The binder covered a patch of the Tat pathway signal sequence domain protein from Paenibacillus where loops meet short strands, exposing leucines, aromatic rings, aspartates and stretches of backbone. The starting design was a helical minibinder of 76 residues. All structures and effects on binding described here were computed, and none has been tested experimentally.

Target sequence: MFKLKKIVPALVVTASLLLSSQSAFAVSGLADTRSEALNVYPNTDYTWTLDTAADEDWFYWTNSTSSTQYLSGSLLSPAGKNYNLQLVLVTAGGWEYILNTNDNGPGQHDGFNSTLQPGDKIYFKIRPSGFDYDKSNPYKFNFKVS

Starting binder: QHNYPYDPKQMELLARKTILQNPELQKMSPEDARKYVEKRGEELLGDDASEEAKAHYLHLADRIFEAHPEVIAALQ

Structure prediction before any mutation:
Amino acid sequence: MFKLKKIVPALVVTASLLLSSQSAFAVSGLADTRSEALNVYPNTDYTWTLDTAADEDWFYWTNSTSSTQYLSGSLLSPAGKNYNLQLVLVTAGGWEYILNTNDNGPGQHDGFNSTLQPGDKIYFKIRPSGFDYDKSNPYKFNFKVS
Amino acid sequence: QHNYPYDPKQMELLARKTILQNPELQKMSPEDARKYVEKRGEELLGDDASEEAKAHYLHLADRIFEAHPEVIAALQ
């Protein structure tokens, strides 16, 4: 059952003491490193914030089909912000290539294209340019394959 | 996508990002926030996600809300 009703704070605090004993699992960031990258899928909009200037979001997708896939997509930065998008292609044979994206300036889409052979994996890294982040307005990231 | 359910760590990351990195939730009633998280789960998991995967995602969302009373307190 999904529980969004307001609950009495005192009862939440009591339960939180038990959860606090589990705080050794606290995550300092979400998908902040390549090894923690979140699997993402084509034809889906991902709209999340970057909450500090040091925040990075890492995503990946693997071409698990037996066919060559042509990937295209974009990153829309929040208005007035310019986030960087970097792609890292990892071939099934283990070779890595850093791929350029088109930076169209603040508040604009950064478009990209890539070709993935069967078994290739691509990573996406989204980060603020310098200290240019906005914890109140999310970016929008998506891609398609064909 | 629709044939690749997230593993438990990935599903938790997905739910956490949806709840903790989505400031629009702060502008919603608790009922609307619940509906939003459910709808986003359907979009993020894909139409072919099993009922078990959807239930797991929603259970994680409940646990995340319980662990973050500041988000609950900010709901209208």

Each step applied its swaps to the best design so far and was compared with that design. Swaps always refer to binder positions.

## Step 1: L13H + K17W

The L13H + K17W variant was predicted to be far less able to bind the target, and no reliable pose emerged. On the binder's first helix, Leu13 had rested against target Leu30 and Leu38. Lys17 had lain against target Leu30, Trp48 and Phe59 and formed a salt bridge with Asp57. Tryptophan cannot supply that charge, and either new ring may have fitted poorly.

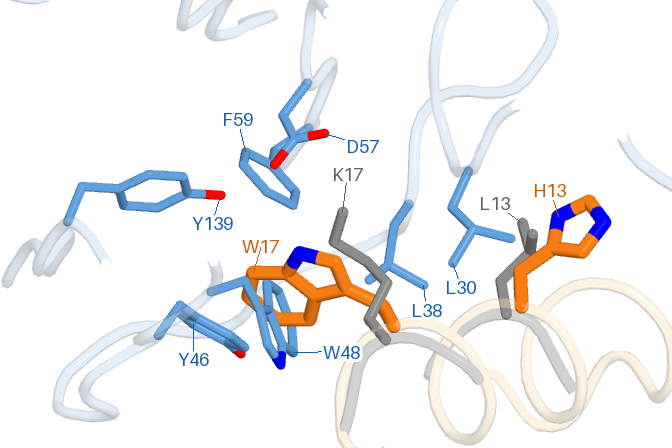
L13H + K17W laid onto the earlier pose near target Leu30, Leu38, Trp48 and Asp57, with old side chains gray, new ones orange and target residues blue. Dashes in these pictures mark polar contacts in a single prediction; only those that persist from model to model count as bonds in the text.

## Step 2: R16E + F65I

Predicted affinity for R16E + F65I went down. Binder Arg16 had leaned on target Leu30, which the shorter, acidic glutamate did not hold. Ile65, in the fourth helix, lost a marginal contact with target Leu4. The binder shifted, its Lys17 leaving target Phe59, and a new hydrogen bond from its Gln21 to target Asp55 apparently did not compensate.

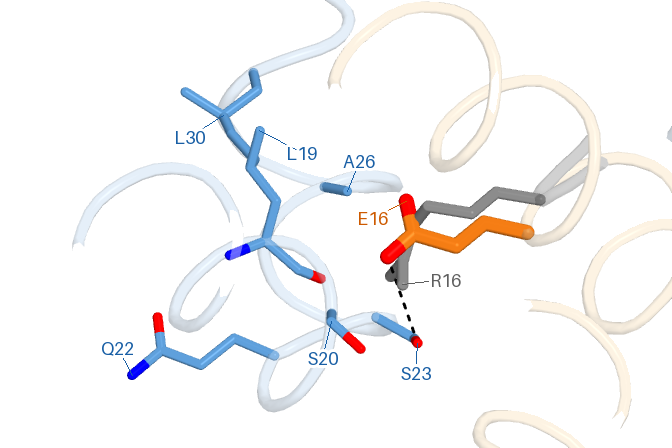
R16E with target Ser23, Ala26 and Leu30.

## Step 3: A61Q + D62N

In the A61Q + D62N variant, modeled recognition of the target was about the same. Position 61 had no lasting target contact either way, while Asn62 gave up the aspartate's contact with target Lys3. The pose moved, but that fourth-helix contact seemed dispensable. The swaps were not kept.

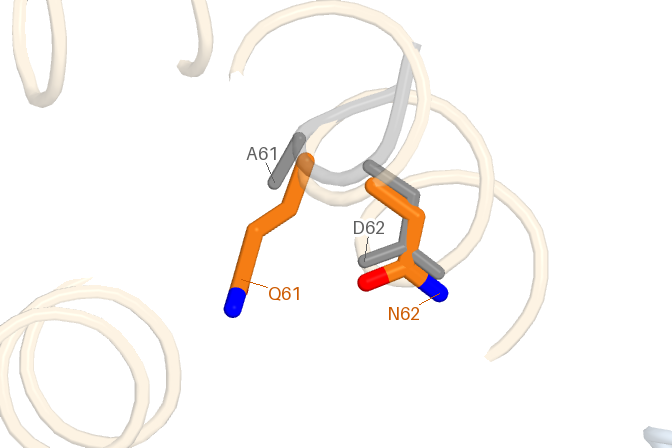
A61Q + D62N, with the old binder laid onto the new pose and no target residue close enough to draw.

## Step 4: K17N + V37T + L58N

With K17N + V37T + L58N, the binder's predicted hold became much looser, and its placement was uncertain. Asparagine lacks the length and charge that let Lys17 span target Trp48 and Asp57. Binder Val37 and Leu58 had not engaged the target, though making them polar could have unsettled the fold.

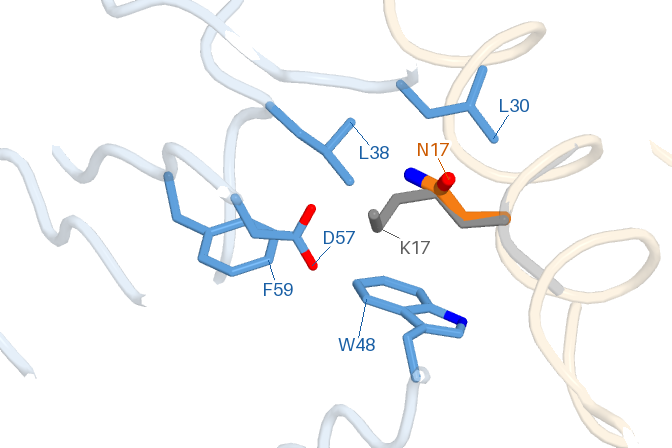
K17N laid onto the earlier pose beside target Trp48, Asp57 and Phe59.

## Step 5: L13F + Q21E

In this binder, L13F + Q21E sharply reduced predicted binding and left no dependable pose. Binder Gln21 had sat against target Leu30 and Trp48, its backbone hydrogen-bonded to that of Thr49. Glutamate would bring negative charge near the target's aspartates, while phenylalanine at 13 might crowd the target's leucines.

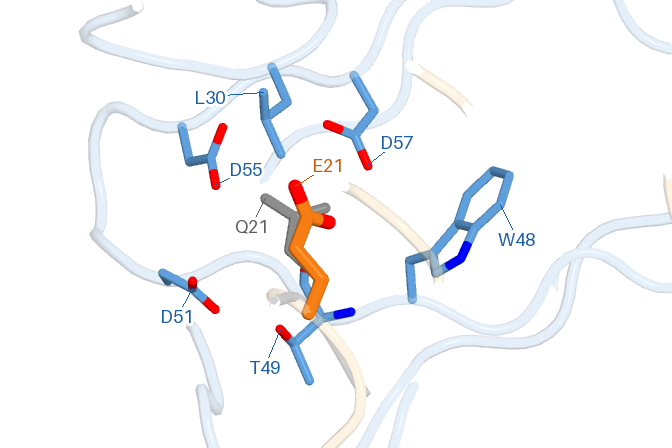
Q21E laid onto the earlier pose near target Trp48, Asp51, Asp55 and Asp57.

## Step 6: Y6L + Q21T

The Y6L + Q21T variant was expected to bind much less well. The model could not settle on a pose. Tyr6, in the binder's opening loop, had no consistent target contact at this stage. Threonine at 21 is shorter than glutamine and may have been unable to cover target Trp48.

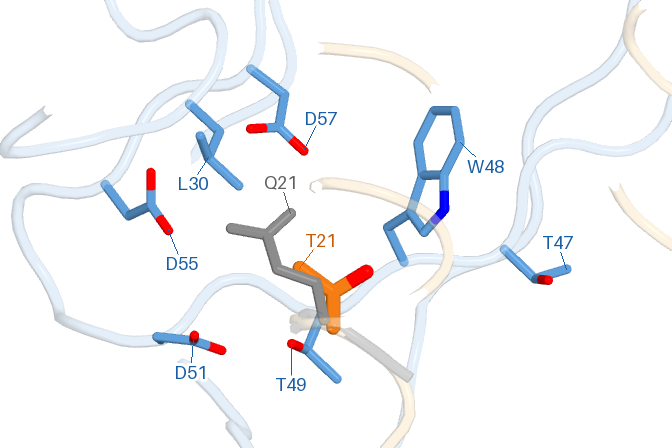
Q21T laid onto the earlier pose beside target Leu30, Trp48 and Thr49.

## Step 7: R34W + L44I

Predicted affinity fell for R34W + L44I. In the binder's third helix, position 44 touched target Tyr46 as either leucine or isoleucine, and position 34 made no regular contact in either form. The pose shifted, but the contacts did not explain the decline.

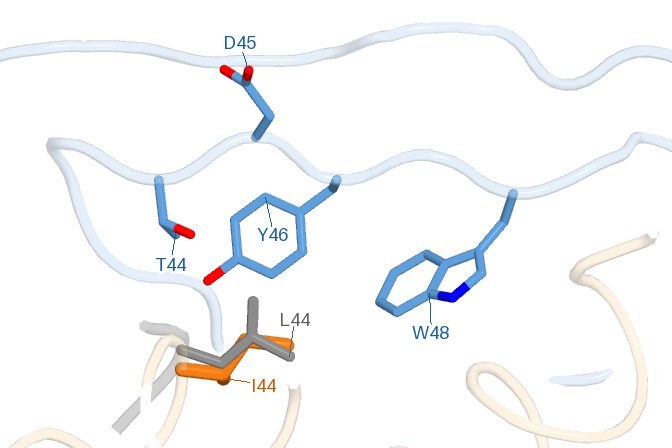
L44I with target Asp45, Tyr46 and Trp48.

## Step 8: Q10N + V37S + L58I

Modeled recognition was poorer in the Q10N + V37S + L58I variant. Binder Gln10 had hydrogen-bonded to the backbone of target Ala37 and Asn39 while resting on Leu38. In the shifted pose, asparagine reached only Asn39, suggesting that it was too short for this loop. The other swaps made no target contact but may have contributed.

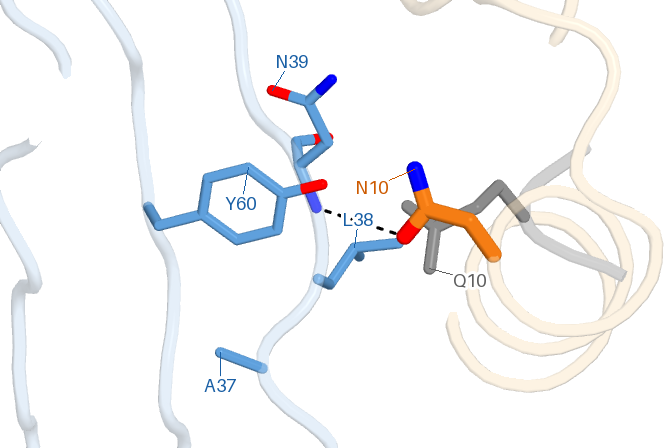
Q10N beside target Ala37, Leu38 and Asn39.

## Step 9: P23N + V37G

P23N + V37G greatly loosened the predicted hold, leaving the binder without a convincing placement. Pro23, in its second helix, had nestled against target Thr49 and Ser136. Losing that rigid ring could have mattered, as could putting a flexible glycine into the third helix.

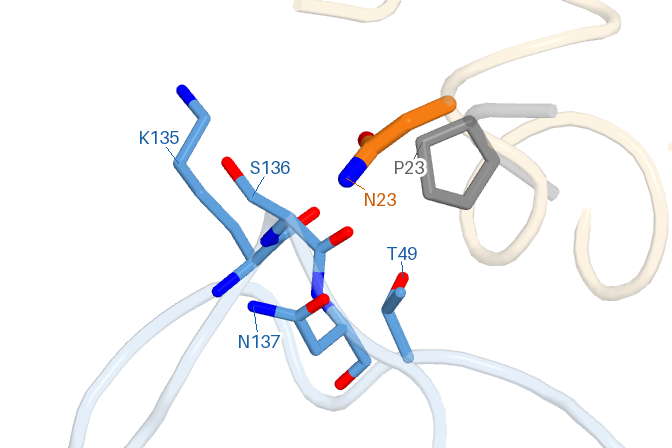
P23N laid onto the earlier pose near target Thr49 and Ser136.

## Step 10: L13I + A67E

L13I + A67E boosted predicted binding, and this became the best design so far. Ile13 retained the contacts with target Leu30 and Leu38, while Glu67 dropped a faint one with target Leu19. The binder repositioned, and its Lys9 gained a salt bridge with target Glu36. That pairing may have helped, but neither swap was isolated.

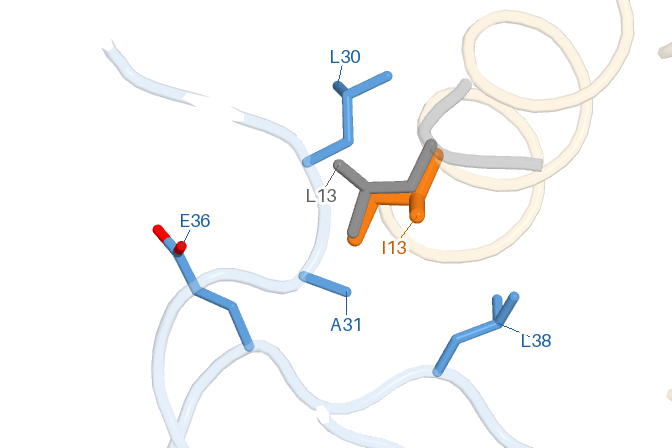
L13I with target Leu30, Glu36 and Leu38.

## Step 11: Y4F + K9H + Q21L

The Y4F + K9H + Q21L variant was predicted to be much less able to bind, with no trustworthy pose. Mostly neutral histidine would be a poor substitute for Lys9 opposite target Glu36, and leucine removed the amide beside target Trp48. Binder Tyr4 had lacked a stable contact in this comparison.

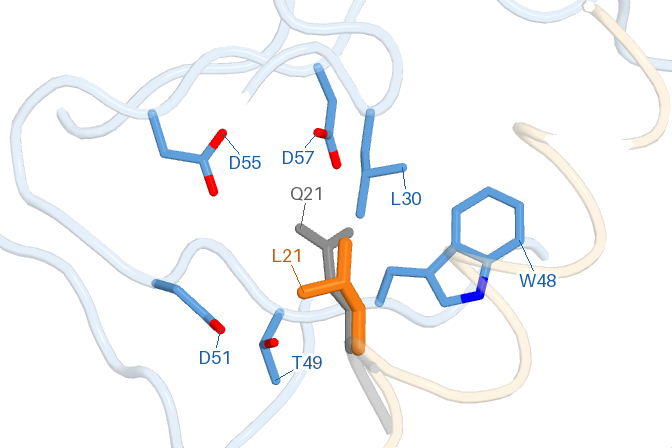
Q21L near target Trp48, Thr49 and Asp55.

## Step 12: E66K

Predicted affinity for E66K stayed about the same. Neither side chain at this fourth-helix position engaged the target, which probably explains why reversing its charge mattered so little. Binder Tyr4 picked up a backbone hydrogen bond to target Tyr41, but the swap was not adopted.

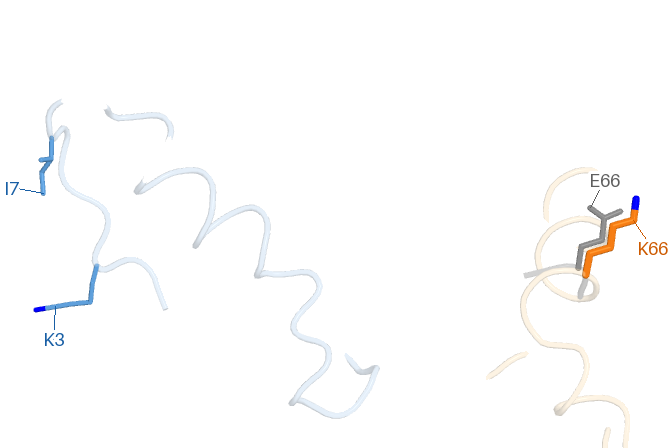
E66K with target Lys3 and Ile7.

## Step 13: I13V + E51D + E66D

In the I13V + E51D + E66D variant, computed recognition was better, and all three swaps were carried forward. Val13 still met target Leu30 and Leu38, so a small branched side chain appeared sufficient. Binder positions 51 and 66 remained off the interface. These unchanged contacts did not reveal the source of the gain.

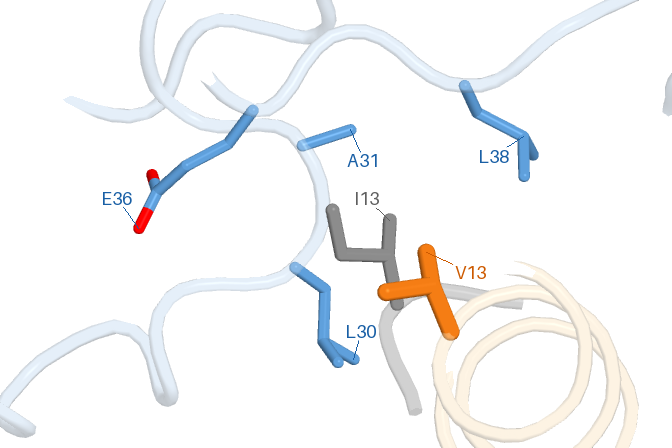
I13V beside target Leu30, Ala31 and Leu38.

## Step 14: Y4H

Y4H tightened the predicted hold and gave the new best design so far. Binder Tyr4 had by now been touching target Asn39 and Tyr41; histidine kept only Tyr41, which binder His2 released. Meanwhile, binder Pro5 gained a backbone hydrogen bond to Tyr41, and binder Tyr6 settled on target Leu38 and bonded to the Asn39 backbone. The smaller ring may have let the whole loop seat better.

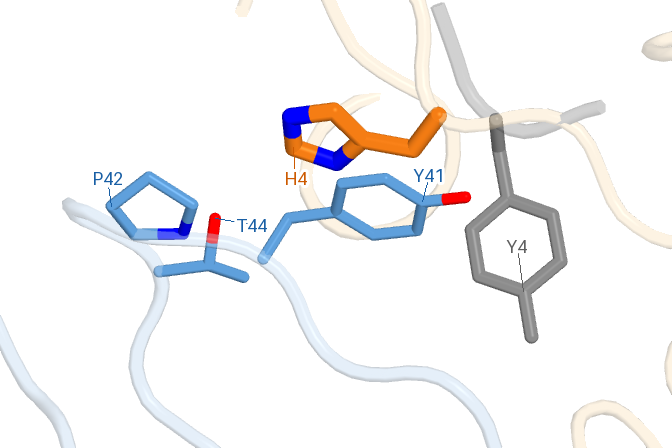
Y4H near target Tyr41, Pro42 and Thr44, with the old binder laid onto the new pose.

## Step 15: P8E + Q21D + R63N

In this binder, P8E + Q21D + R63N strongly reduced predicted binding. The pose shifted, and although Asp21 still touched target Trp48 and added a hydrogen bond with Thr49, it lay close to target Asp51 and Asp57. Repulsion was a plausible cost, though neutral replacements had also fared badly. Binder positions 8 and 63 stayed clear of the target.

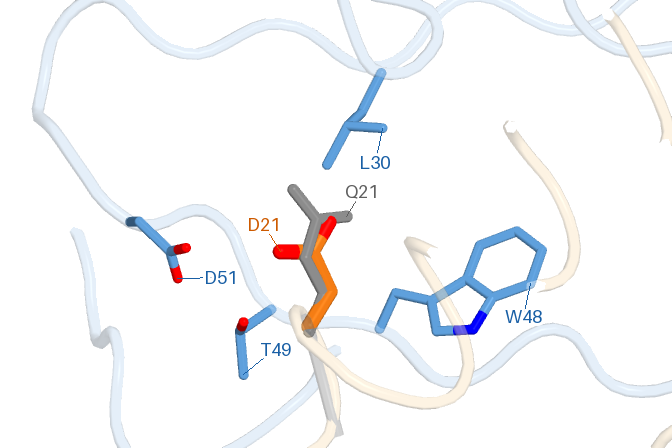
Q21D near target Trp48, Thr49 and Asp51, with the old binder laid onto the new pose.

## Step 16: H4Y + K17M

The H4Y + K17M variant was expected to be far less able to bind. Met17 lay against target Leu30, Trp48 and Phe59 but could not keep the salt bridge to Asp57. With tyrosine back at 4, binder Pro5 lost its grip on target Tyr41. The drop exceeded the earlier gain from histidine, hinting that the lysine's charge mattered too.

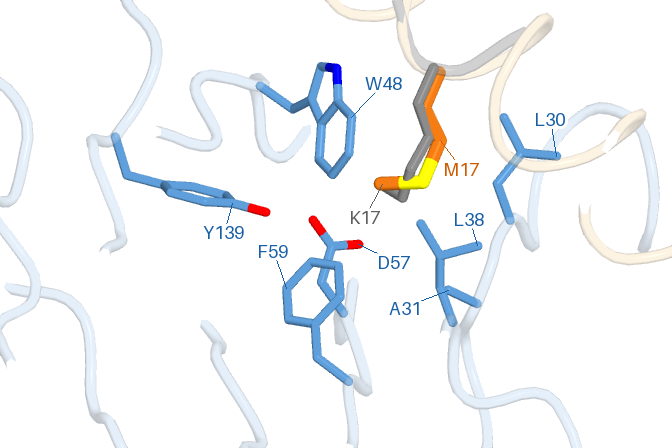
K17M with target Leu30, Trp48, Asp57 and Phe59.

## Step 17: P5S

Predicted affinity for P5S went down. Serine preserved the backbone hydrogen bond to target Tyr41 but not the proline's nonpolar contact with it. The binder moved, and its Gln10 lost the bond to target Asn39. Proline probably both covered the tyrosine and stiffened the loop.

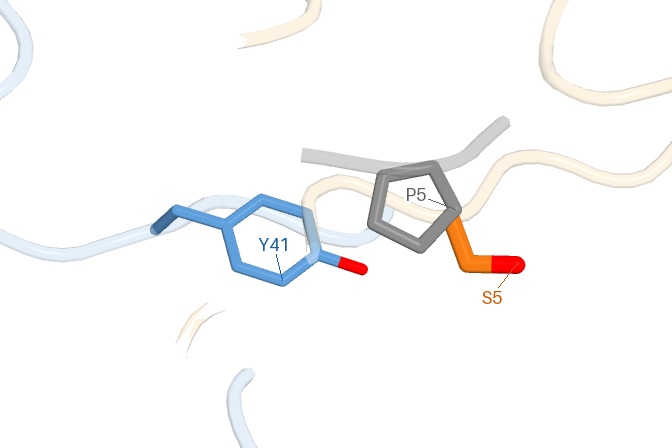
P5S beside target Tyr41.

## Step 18: Q21T

Modeled recognition was much poorer with Q21T alone. Threonine added a hydrogen bond with target Thr49 but exchanged Trp48 for Leu30. As the pose shifted, binder Val13 and Arg16 left Leu30 and binder His4 left target Tyr41. Binder Leu14 and Leu20 found new contacts, yet glutamine's particular shape and polarity seemed necessary to seat the helix.

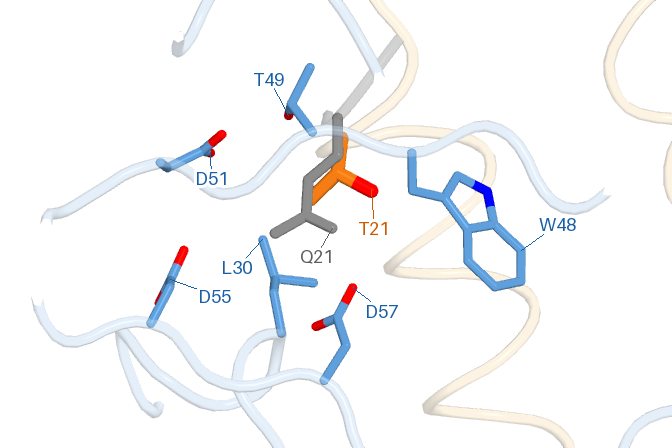
Q21T with target Leu30, Trp48 and Thr49.

## Step 19: Y6I + Q21M

With Y6I + Q21M, the predicted hold was far looser. Ile6 lost the tyrosine's contacts with target Leu38, Asn39 and Tyr41, and binder Pro5 lost its hydrogen bond to Tyr41. Met21 kept target Trp48 and Thr49 and also touched target Asp51. The loosened loop, the missing amide or both could have been responsible.

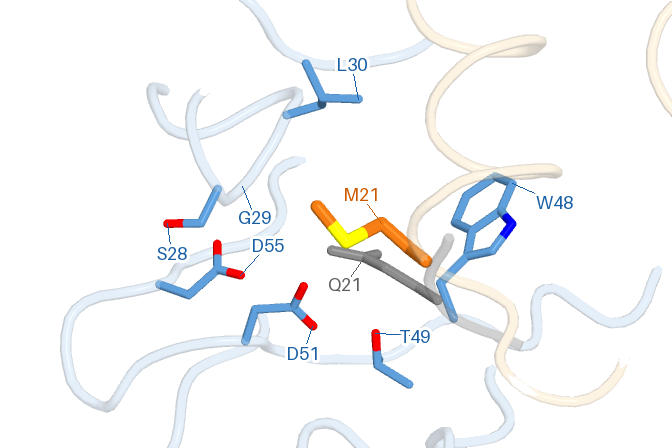
Q21M near target Trp48, Thr49 and Asp51.

## What the predictions favor

The best design overall came from step 14 and carried Y4H + L13V + E51D + E66D + A67E. It was predicted to bind far better than the start, with a confidently modeled interface.

Final binder: QHNHPYDPKQMEVLARKTILQNPELQKMSPEDARKYVEKRGEELLGDDASDEAKAHYLHLADRIFDEHPEVIAALQ

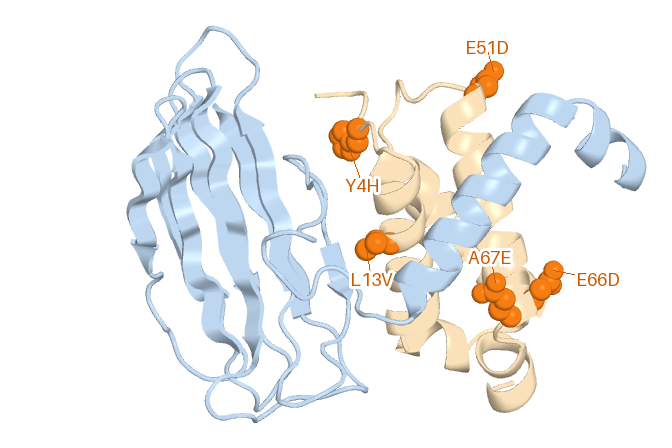
The final complex, with the target pale blue, the binder pale orange and side chains that differ from the start as orange spheres.

The predictions favored a first helix lying across the target's Leu30, Leu38 and Trp48. On the binder, that meant a compact aliphatic residue at 13, leucine at 14 and arginine at 16. Lys17 offered both a long carbon chain for the hydrophobic surface and a charge for target Asp57. Gln10 had the reach to bond to the target's loop backbone, and Gln21 sat against Trp48 while pairing backbones with Thr49. Every variant that replaced Lys17 or Gln21 fared much worse, though only Q21T was tested alone.

Around target Leu38 to Tyr41, the models preferred a binder loop of His4, Pro5 and Tyr6, combining ring contacts with hydrogen bonds involving backbone. At the edges, binder Pro23 met target Thr49, Ser136 and Pro138, binder Arg40 bonded to the backbone of target Asp45, and binder Leu44 covered target Tyr46. Binder positions 61, 62 and 66 appeared tolerant.

The predictions argued against rings at 13, acids at 16 or 21, shortening Gln10 and replacing either interface proline, although most of that evidence came from combined swaps. An extra hydrogen bond or nonpolar contact was not enough to offset disturbing these positions.